The target is a TfoX/Sxy family protein from Rickettsia, and the sequence shown may be only one domain of it. The binder is a nanobody of 122 residues. Both chains are numbered sequentially from their first residue.

Target sequence: MFGGYGIYKGGVMIGIIKSNELYFKSDLSTYEYFQSFGSEPFVYQSKGKLVTLSYWKVLSEIMEDQELLGKWFKLALNAAINSQKKK

Starting nanobody sequence: QVQLQESGGGLVQAGGSLRLSCAASGSGYRIVAMGWYRQAPGKEREFVATITSGGRTDYADSVKGRFTISRDNAKNTVYLQMNSLKPEDTAVYYCAVLVLSRYSPDYGINYWGQGTQVTVSS

This is the structural model for those sequences.
Amino acid sequence: MFGGYGIYKGGVMIGIIKSNELYFKSDLSTYEYFQSFGSEPFVYQSKGKLVTLSYWKVLSEIMEDQELLGKWFKLALNAAINSQKKK
Amino acid sequence: QVQLQESGGGLVQAGGSLRLSCAASGSGYRIVAMGWYRQAPGKEREFVATITSGGRTDYADSVKGRFTISRDNAKNTVYLQMNSLKPEDTAVYYCAVLVLSRYSPDYGINYWGQGTQVTVSS
């Protein structure tokens, strides 16, 4: 447990909230786009090492721009749906 | 390829202080977190503290209030200020750095230092 909250749409987890920070689901098709803004994946410690999850920080500049936020949300939703299909 | 150079270990009396440093060098890797782990003889390596590139920190309960982690992003250097040291803090302290894999940025790679000995005498 990360001590945070999951964000769901249509039964799939599209994001994480931890310590007042929002993270959106990524996949191989979206990570470069998120990274181009200077975003980084969620990090936590587990089993004696540092670990990343495929959820990338929604920067304040994205939160303040409705068009960008909507695009990041749509990308996260698609990434979450595609990830669920693999299982 | 990330190379880690730890420093600052040594022998100190209980109640004393030490400051560990770990500098990361190499080509332009994206470091997303740095931290410290420790291993006492006969025990498993345990988490001490971590700091993300964005400044979020986390601490093991056994060191909260006594240890402070910080970093200088420009120098890719992490520091561990250890105050109010106890004999139980005696261990080899390892620097850990998490970098993003260029082939799968959702999968980070841990790099480890060689360790620096901290010995706290009573």

The site on the target is a mixed surface. Its strands supply an apolar stretch around V43, L50 and V51, flanked by polar or charged residues such as K18, E21, Q45, K49 and T52. Loop residues G38 to F42, including the acidic E40, form one border, and helix residues Y31 and Q35 form another.

In the starting pose, CDR3 residue L98 lay against target V43, L50 and T52, while V32 and A33 of CDR1 also met V43. Around this apolar center, the side chains of S53, R56 and N110 hydrogen-bonded to E40, the backbone of V43 and the backbone of L50, respectively. Framework residues Y37, F47 and W112 covered Q45, G48 and K49. All structures and binding outcomes described here were computed from models; none has been measured in the laboratory.

Trial 1 combined S53Y in CDR2 with L98Y in CDR3. Predicted binding was weaker, so the baseline stayed as it was. S53 had hydrogen-bonded to target E40, and L98 had rested on V43, L50 and T52. The model gave no reliable pose for the variant, so its new contacts cannot be read. Tyrosine is much bulkier than serine or leucine, and crowding is one possible reason.

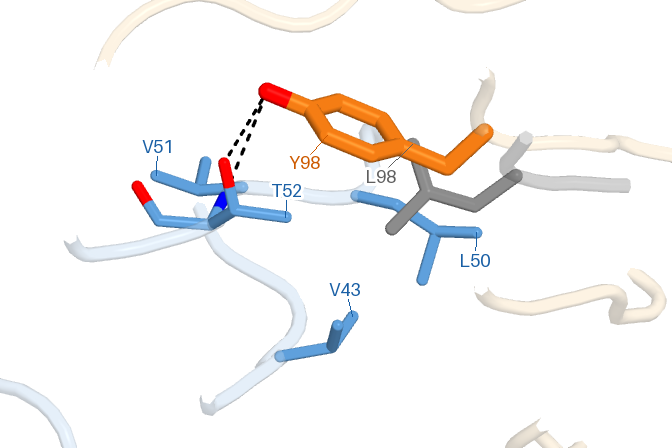
L98Y near target residues V43, L50, V51 and T52, with the old side chain in gray, the new one in orange and the target's residues in blue. Only one of the repeated predictions is pictured each time, with dashes for its possible hydrogen bonds; the text goes by what most predictions agree on, which may be fewer bonds.

Trial 2 combined two CDR2 mutations, S53H and R56Q. Together they were predicted to be tolerated, with affinity about unchanged, and the baseline was kept. H53 still touched target E40 but without the hydrogen bond made by S53. Q56 gave up the bond from R56 to the backbone of V43 and formed one with Y23 instead. Both new side chains are polar and still met the target, which may be why little changed.

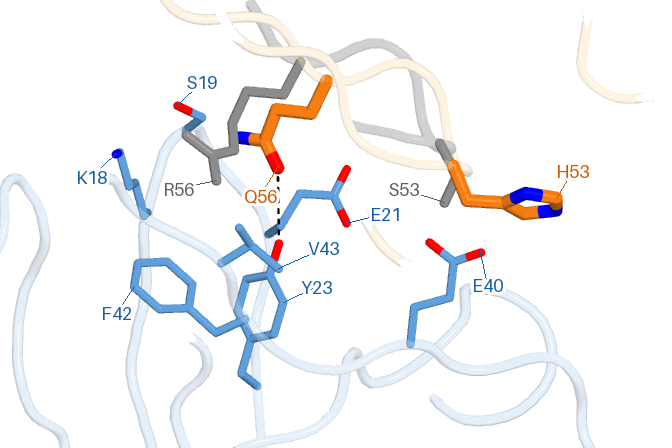
R56Q and S53H near target residues K18, S19, E21, Y23, E40, F42 and V43.

Trial 3 paired R30L in CDR1 with Y107P in CDR3. The expected affinity was essentially level with the baseline, which was not replaced. L30 kept the contact that R30 had made with target Q35, suggesting that the arginine's charge mattered little in that pose. Y107 had made only a marginal contact with T52; P107 formed a backbone-to-backbone hydrogen bond there, while the neighboring backbone bond from G108 to T52 disappeared. D106 also gained a hydrogen bond to S54.

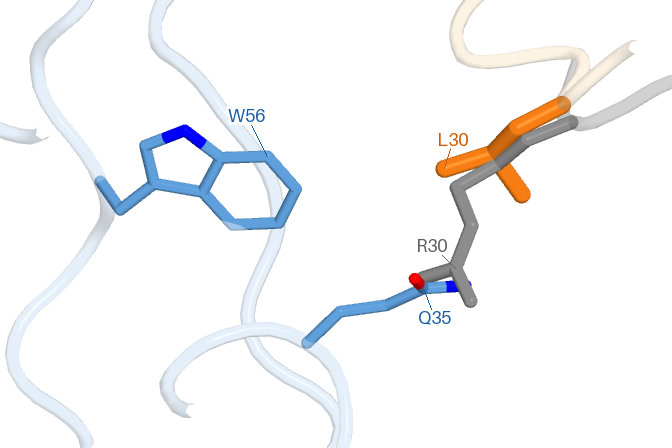
R30L near target residues Q35 and W56, with the old binder laid onto the new pose.

Trial 4 joined I31L in CDR1 to S53T in CDR2. Predicted binding was about the same, and the baseline remained in place. I31 had only grazed target E40, and L31 made no lasting contact. T53 preserved the hydrogen bond to E40, as might be expected since serine and threonine both carry a hydroxyl group. Elsewhere, binder T50 came to rest against target L50.

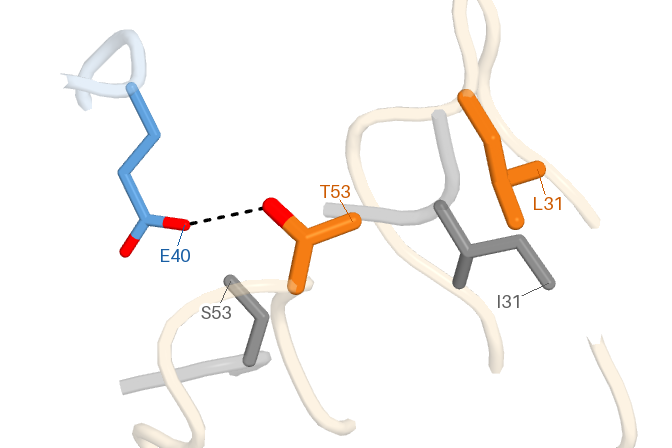
S53T and I31L near target residue E40.

Trial 5 brought together A33S in CDR1 and R56G in CDR2. The pair was expected to reduce affinity and was not carried forward. S33 kept the contact of A33 with target V43. R56 had hydrogen-bonded to the backbone of V43, whereas G56 had no steady contact with the target. Glycine has no side chain with which to replace that bond, a likely contributor, though the mutations were not separated.

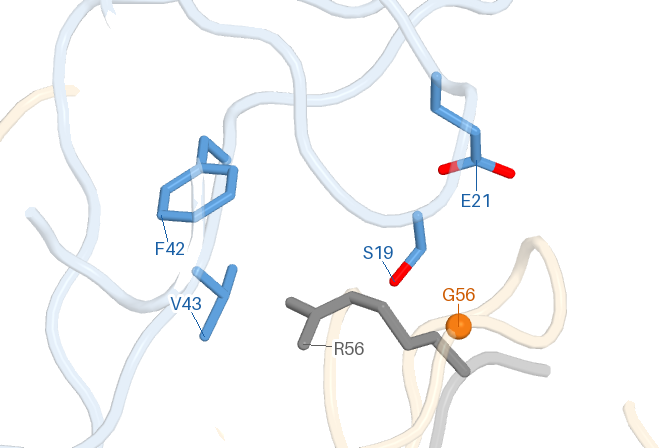
R56G near target residues S19, E21, F42 and V43.

Trial 6 coupled S53A in CDR2 with D106S in CDR3. The change was predicted to be neutral overall, leaving the baseline untouched. A53 lost the hydrogen bond to target E40 and kept only a faint contact. D106 had hydrogen-bonded to S26, made a backbone bond to T52 and touched S54; S106 merely brushed T52 and S54. The backbone bond from G108 to T52 was lost too. These polar contacts may therefore have contributed little to the predicted affinity.

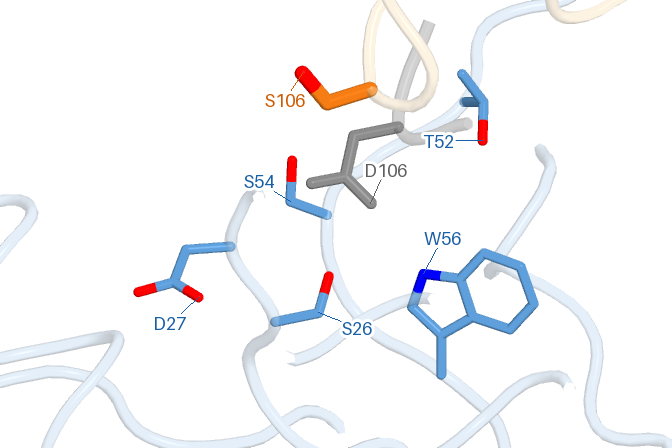
D106S near target residues S26, D27, T52, S54 and W56.

Trial 7 put R56I in CDR2 together with N110A in CDR3. This pair was predicted to be severely damaging, and the baseline stood. R56 and N110 had used their side chains to hydrogen-bond to the backbones of target V43 and L50, respectively. No trustworthy pose emerged for the variant. Neither isoleucine nor alanine has a side chain able to form such bonds, a plausible reason for the large drop, but the two effects cannot be divided.

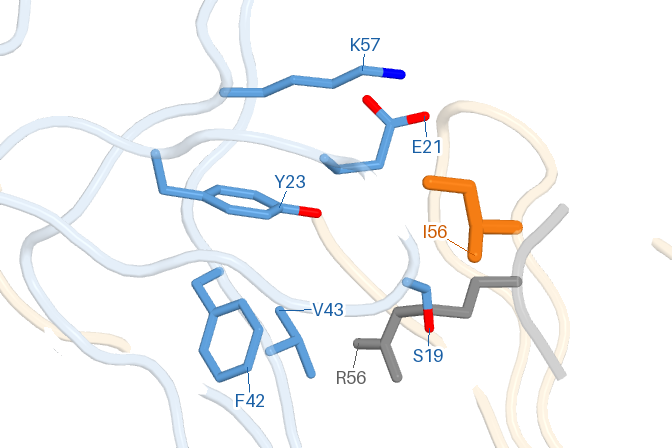
R56I near target residues S19, E21, Y23, F42, V43 and K57.

Trial 8 matched R30Q in CDR1 with L98T in CDR3. Predicted binding was weaker, and the baseline was retained. Q30 stayed against target Q35 and added a hydrogen bond to it. T98 still touched V43 and L50 and hydrogen-bonded to T52, while the backbone bond from G108 to T52 was lost. Threonine is smaller and more polar than leucine, so it may suit the apolar V43 and L50 less well.

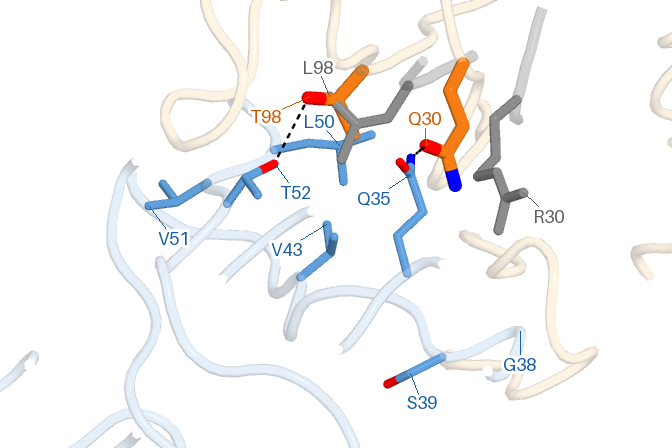
L98T and R30Q near target residues Q35, G38, S39, V43, L50, V51 and T52.

Trial 9 combined V32I in CDR1 with L98I in CDR3. The pair was predicted to strengthen binding and became the new baseline. I32 kept the contacts of V32 with target E40, P41 and V43. I98 held those of L98 with V43, L50 and T52 and added V51. The benefit may come from retaining apolar side chains against an apolar patch, but the trial does not show how much each mutation contributed.

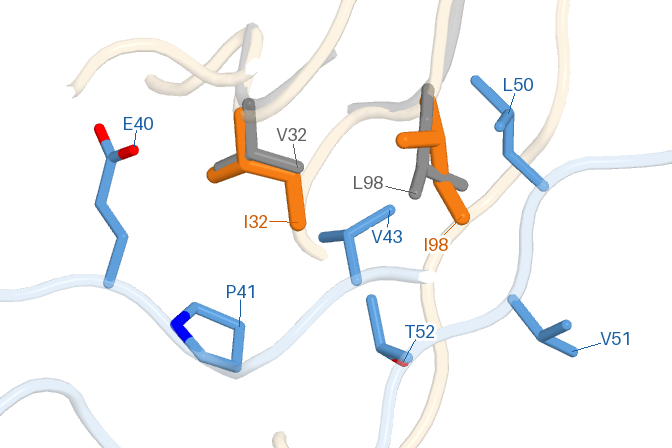
L98I and V32I near target residues E40, P41, V43, L50, V51 and T52.

Trial 10 tested I31T in CDR1 alongside T50R in CDR2. A large loss of affinity was expected, so the trial 9 design remained the baseline. Before the change, I31 only skimmed target E40 and T50 only skimmed L50. The variant yielded no dependable pose. Arginine is long and charged, which may fit poorly beside the apolar L50, although I31T could also have contributed.

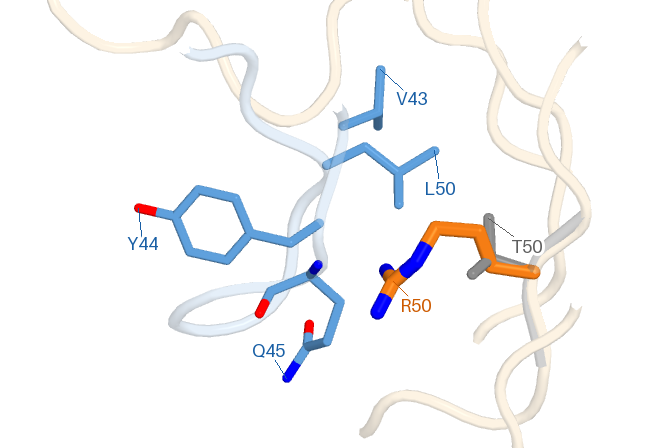
T50R near target residues V43, Y44, Q45 and L50, with the variant laid onto the earlier design's pose.

Trial 11 combined two CDR3 mutations, I98L and N110Y. They were predicted to be strongly damaging, and the baseline did not change. I98 had covered target V43, L50, V51 and T52, and N110 had hydrogen-bonded to the backbone of L50. The variant's contacts could not be modelled with confidence. Because L98 was already present in the starting design, the much bulkier Y110 is the likelier source of the drop, though this was not isolated.

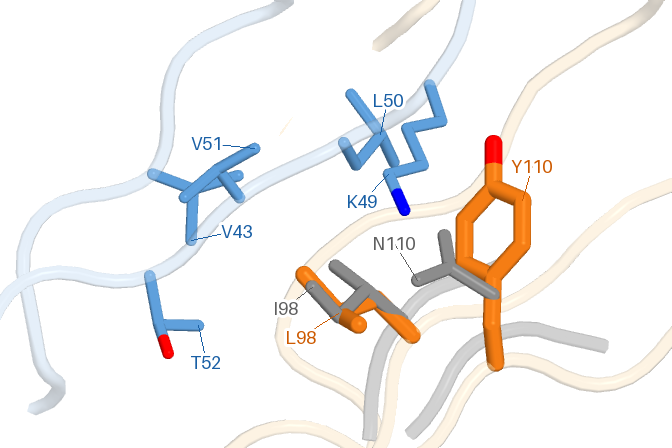
I98L and N110Y near target residues V43, K49, L50, V51 and T52.

Trial 12 placed two tyrosines in CDR2, through T50Y and R56Y. Predicted binding was stronger, and the variant became the baseline. T50 had made only slight contact with target L50, whereas Y50 reached Y44, Q45 and L50. R56 had formed a salt bridge with E21 and a hydrogen bond to the backbone of V43, despite lying near the like-charged K18; Y56 only lightly contacted K18 and S19. The larger aromatic surface at position 50 may have outweighed those losses. Elsewhere, D106 moved from S54 to Y31, and I32 no longer met V43.

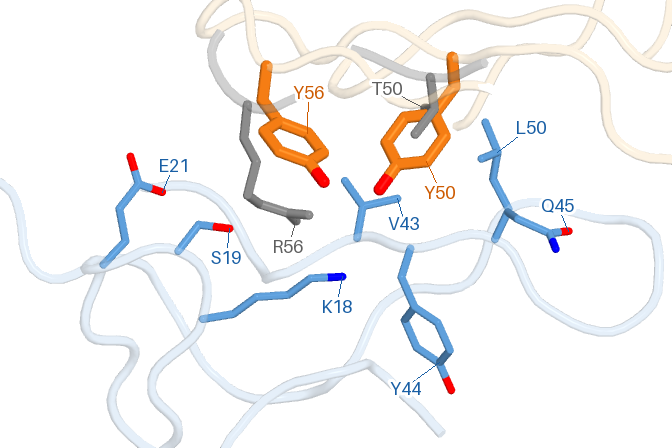
R56Y and T50Y near target residues K18, S19, E21, V43, Y44, Q45 and L50.

Trial 13 paired A33P in CDR1 with Y50Q in CDR2. Affinity was expected to fall sharply, and the baseline was kept. A33 had touched target V43, and Y50 had covered Y44, Q45 and L50. No pose was clear enough to show what replaced these contacts. Glutamine lacks tyrosine's aromatic ring, which may explain part of the loss, but A33P remains an equally untested cause.

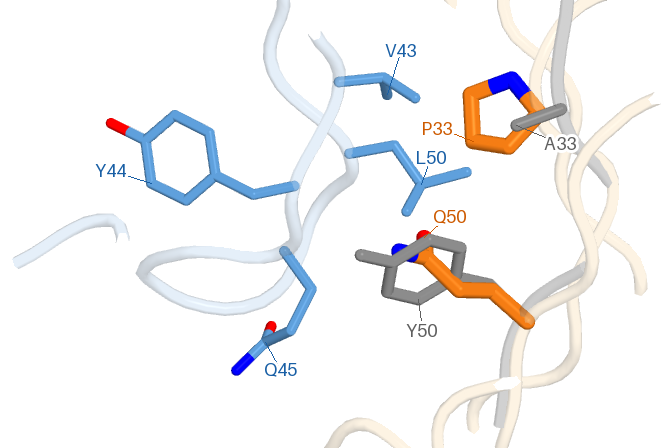
Y50Q and A33P near target residues V43, Y44, Q45 and L50, with the variant laid onto the earlier design's pose.

Trial 14 joined Y56R in CDR2 to I109L in CDR3. The combination was predicted to be advantageous and became the baseline. Where Y56 had made slight contact with target K18 and S19, R56 restored the salt bridge with E21 and the hydrogen bond to the backbone of V43, and also touched F42. Opposite charges at R56 and E21 offer a likely reason, even with K18 nearby. Position 109 had no steady target contact before or after, so the contacts do not reveal any effect of I109L. I32 regained V43, while I98 lost T52.

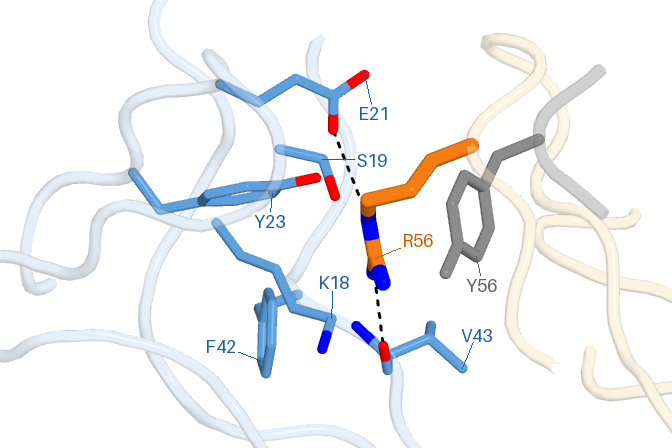
Y56R near target residues K18, S19, E21, Y23, F42 and V43.

Trial 15 combined T52S in CDR2 with L100I in CDR3. Predicted binding was weaker, and the trial 14 design remained the baseline. Binder S52 made a slight contact with target V43 where T52 had none. I100 kept P41 and added W56. However, I98 lost V43, and the backbone hydrogen bond from P105 to Q35 vanished; the latter may have contributed, but the responsible mutation is unclear.

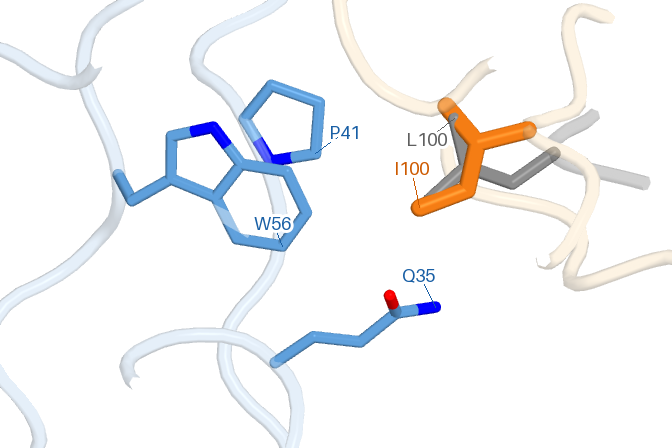
L100I near target residues Q35, P41 and W56.

Trial 16 combined two CDR3 mutations, L100I and D106L. The result was predicted to be close to neutral, and the baseline was not replaced. I100 again touched both target P41 and W56. D106 had met Y31, while L106 met D27, L28 and Y31. R30 gained Q35, but R56 lost S19 and I98 lost V43. These gains and losses may have offset one another.

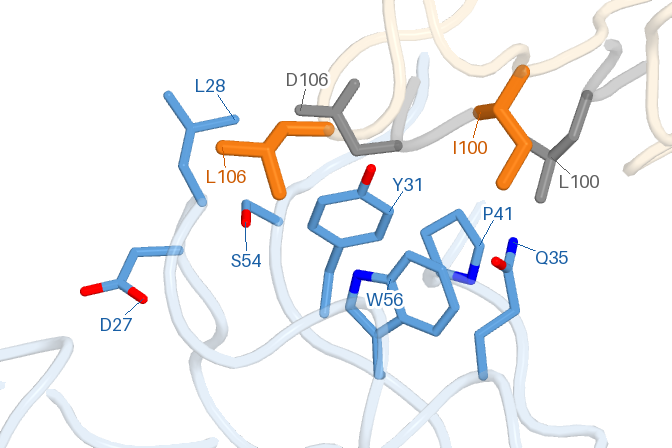
D106L and L100I near target residues D27, L28, Y31, Q35, P41, S54 and W56.

The best design overall was therefore the one from trial 14. It differs from the start by V32I, T50Y, L98I and I109L, with the original arginine back at position 56. Its predicted binding is far stronger than that of the starting design.

Final nanobody sequence: QVQLQESGGGLVQAGGSLRLSCAASGSGYRIIAMGWYRQAPGKEREFVAYITSGGRTDYADSVKGRFTISRDNAKNTVYLQMNSLKPEDTAVYYCAVIVLSRYSPDYGLNYWGQGTQVTVSS

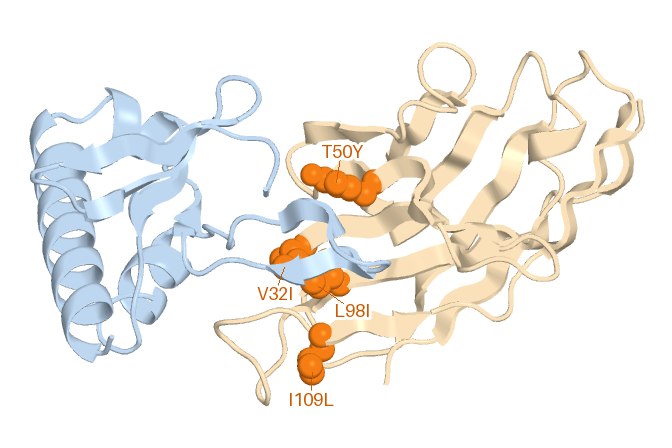
The whole final complex, with the target in pale blue, the binder in pale orange and the side chains that differ from the start shown as orange spheres.

For this target, the predictions favor an apolar center with selective polar anchors around it. Binder position 98 faces V43, L50 and V51 and appears to want a branched, apolar side chain. Isoleucine was in the favored designs, while tyrosine and threonine appeared in weaker pairs. Isoleucine at position 32 suits the neighboring surface of E40, P41 and V43. At position 50, tyrosine is favored for its broad contact with Y44, Q45 and L50; arginine and glutamine there accompanied large predicted losses, each alongside a second mutation.

At position 56, arginine can pair with E21 and bond to the backbone of V43. Glutamine was tolerated, and tyrosine appeared in an improved pair, so arginine is not the only option; glycine and isoleucine came in unfavorable pairs. Asparagine at position 110 is best kept for its bond to the backbone of L50, since both pairs that replaced it were predicted to be far weaker. Changes at position 33 also call for caution, although neither was tested alone.

Other positions look more forgiving. Histidine, threonine and alanine at position 53 all appeared in neutral pairs, as did serine and leucine at position 106, so the polar contacts there seem dispensable. Tyrosine at 53 is less certain, having been tried only beside L98Y. The predictions therefore favor preserving the apolar center and the anchors at 56 and 110, and avoiding bulk at 110 or charge at 50.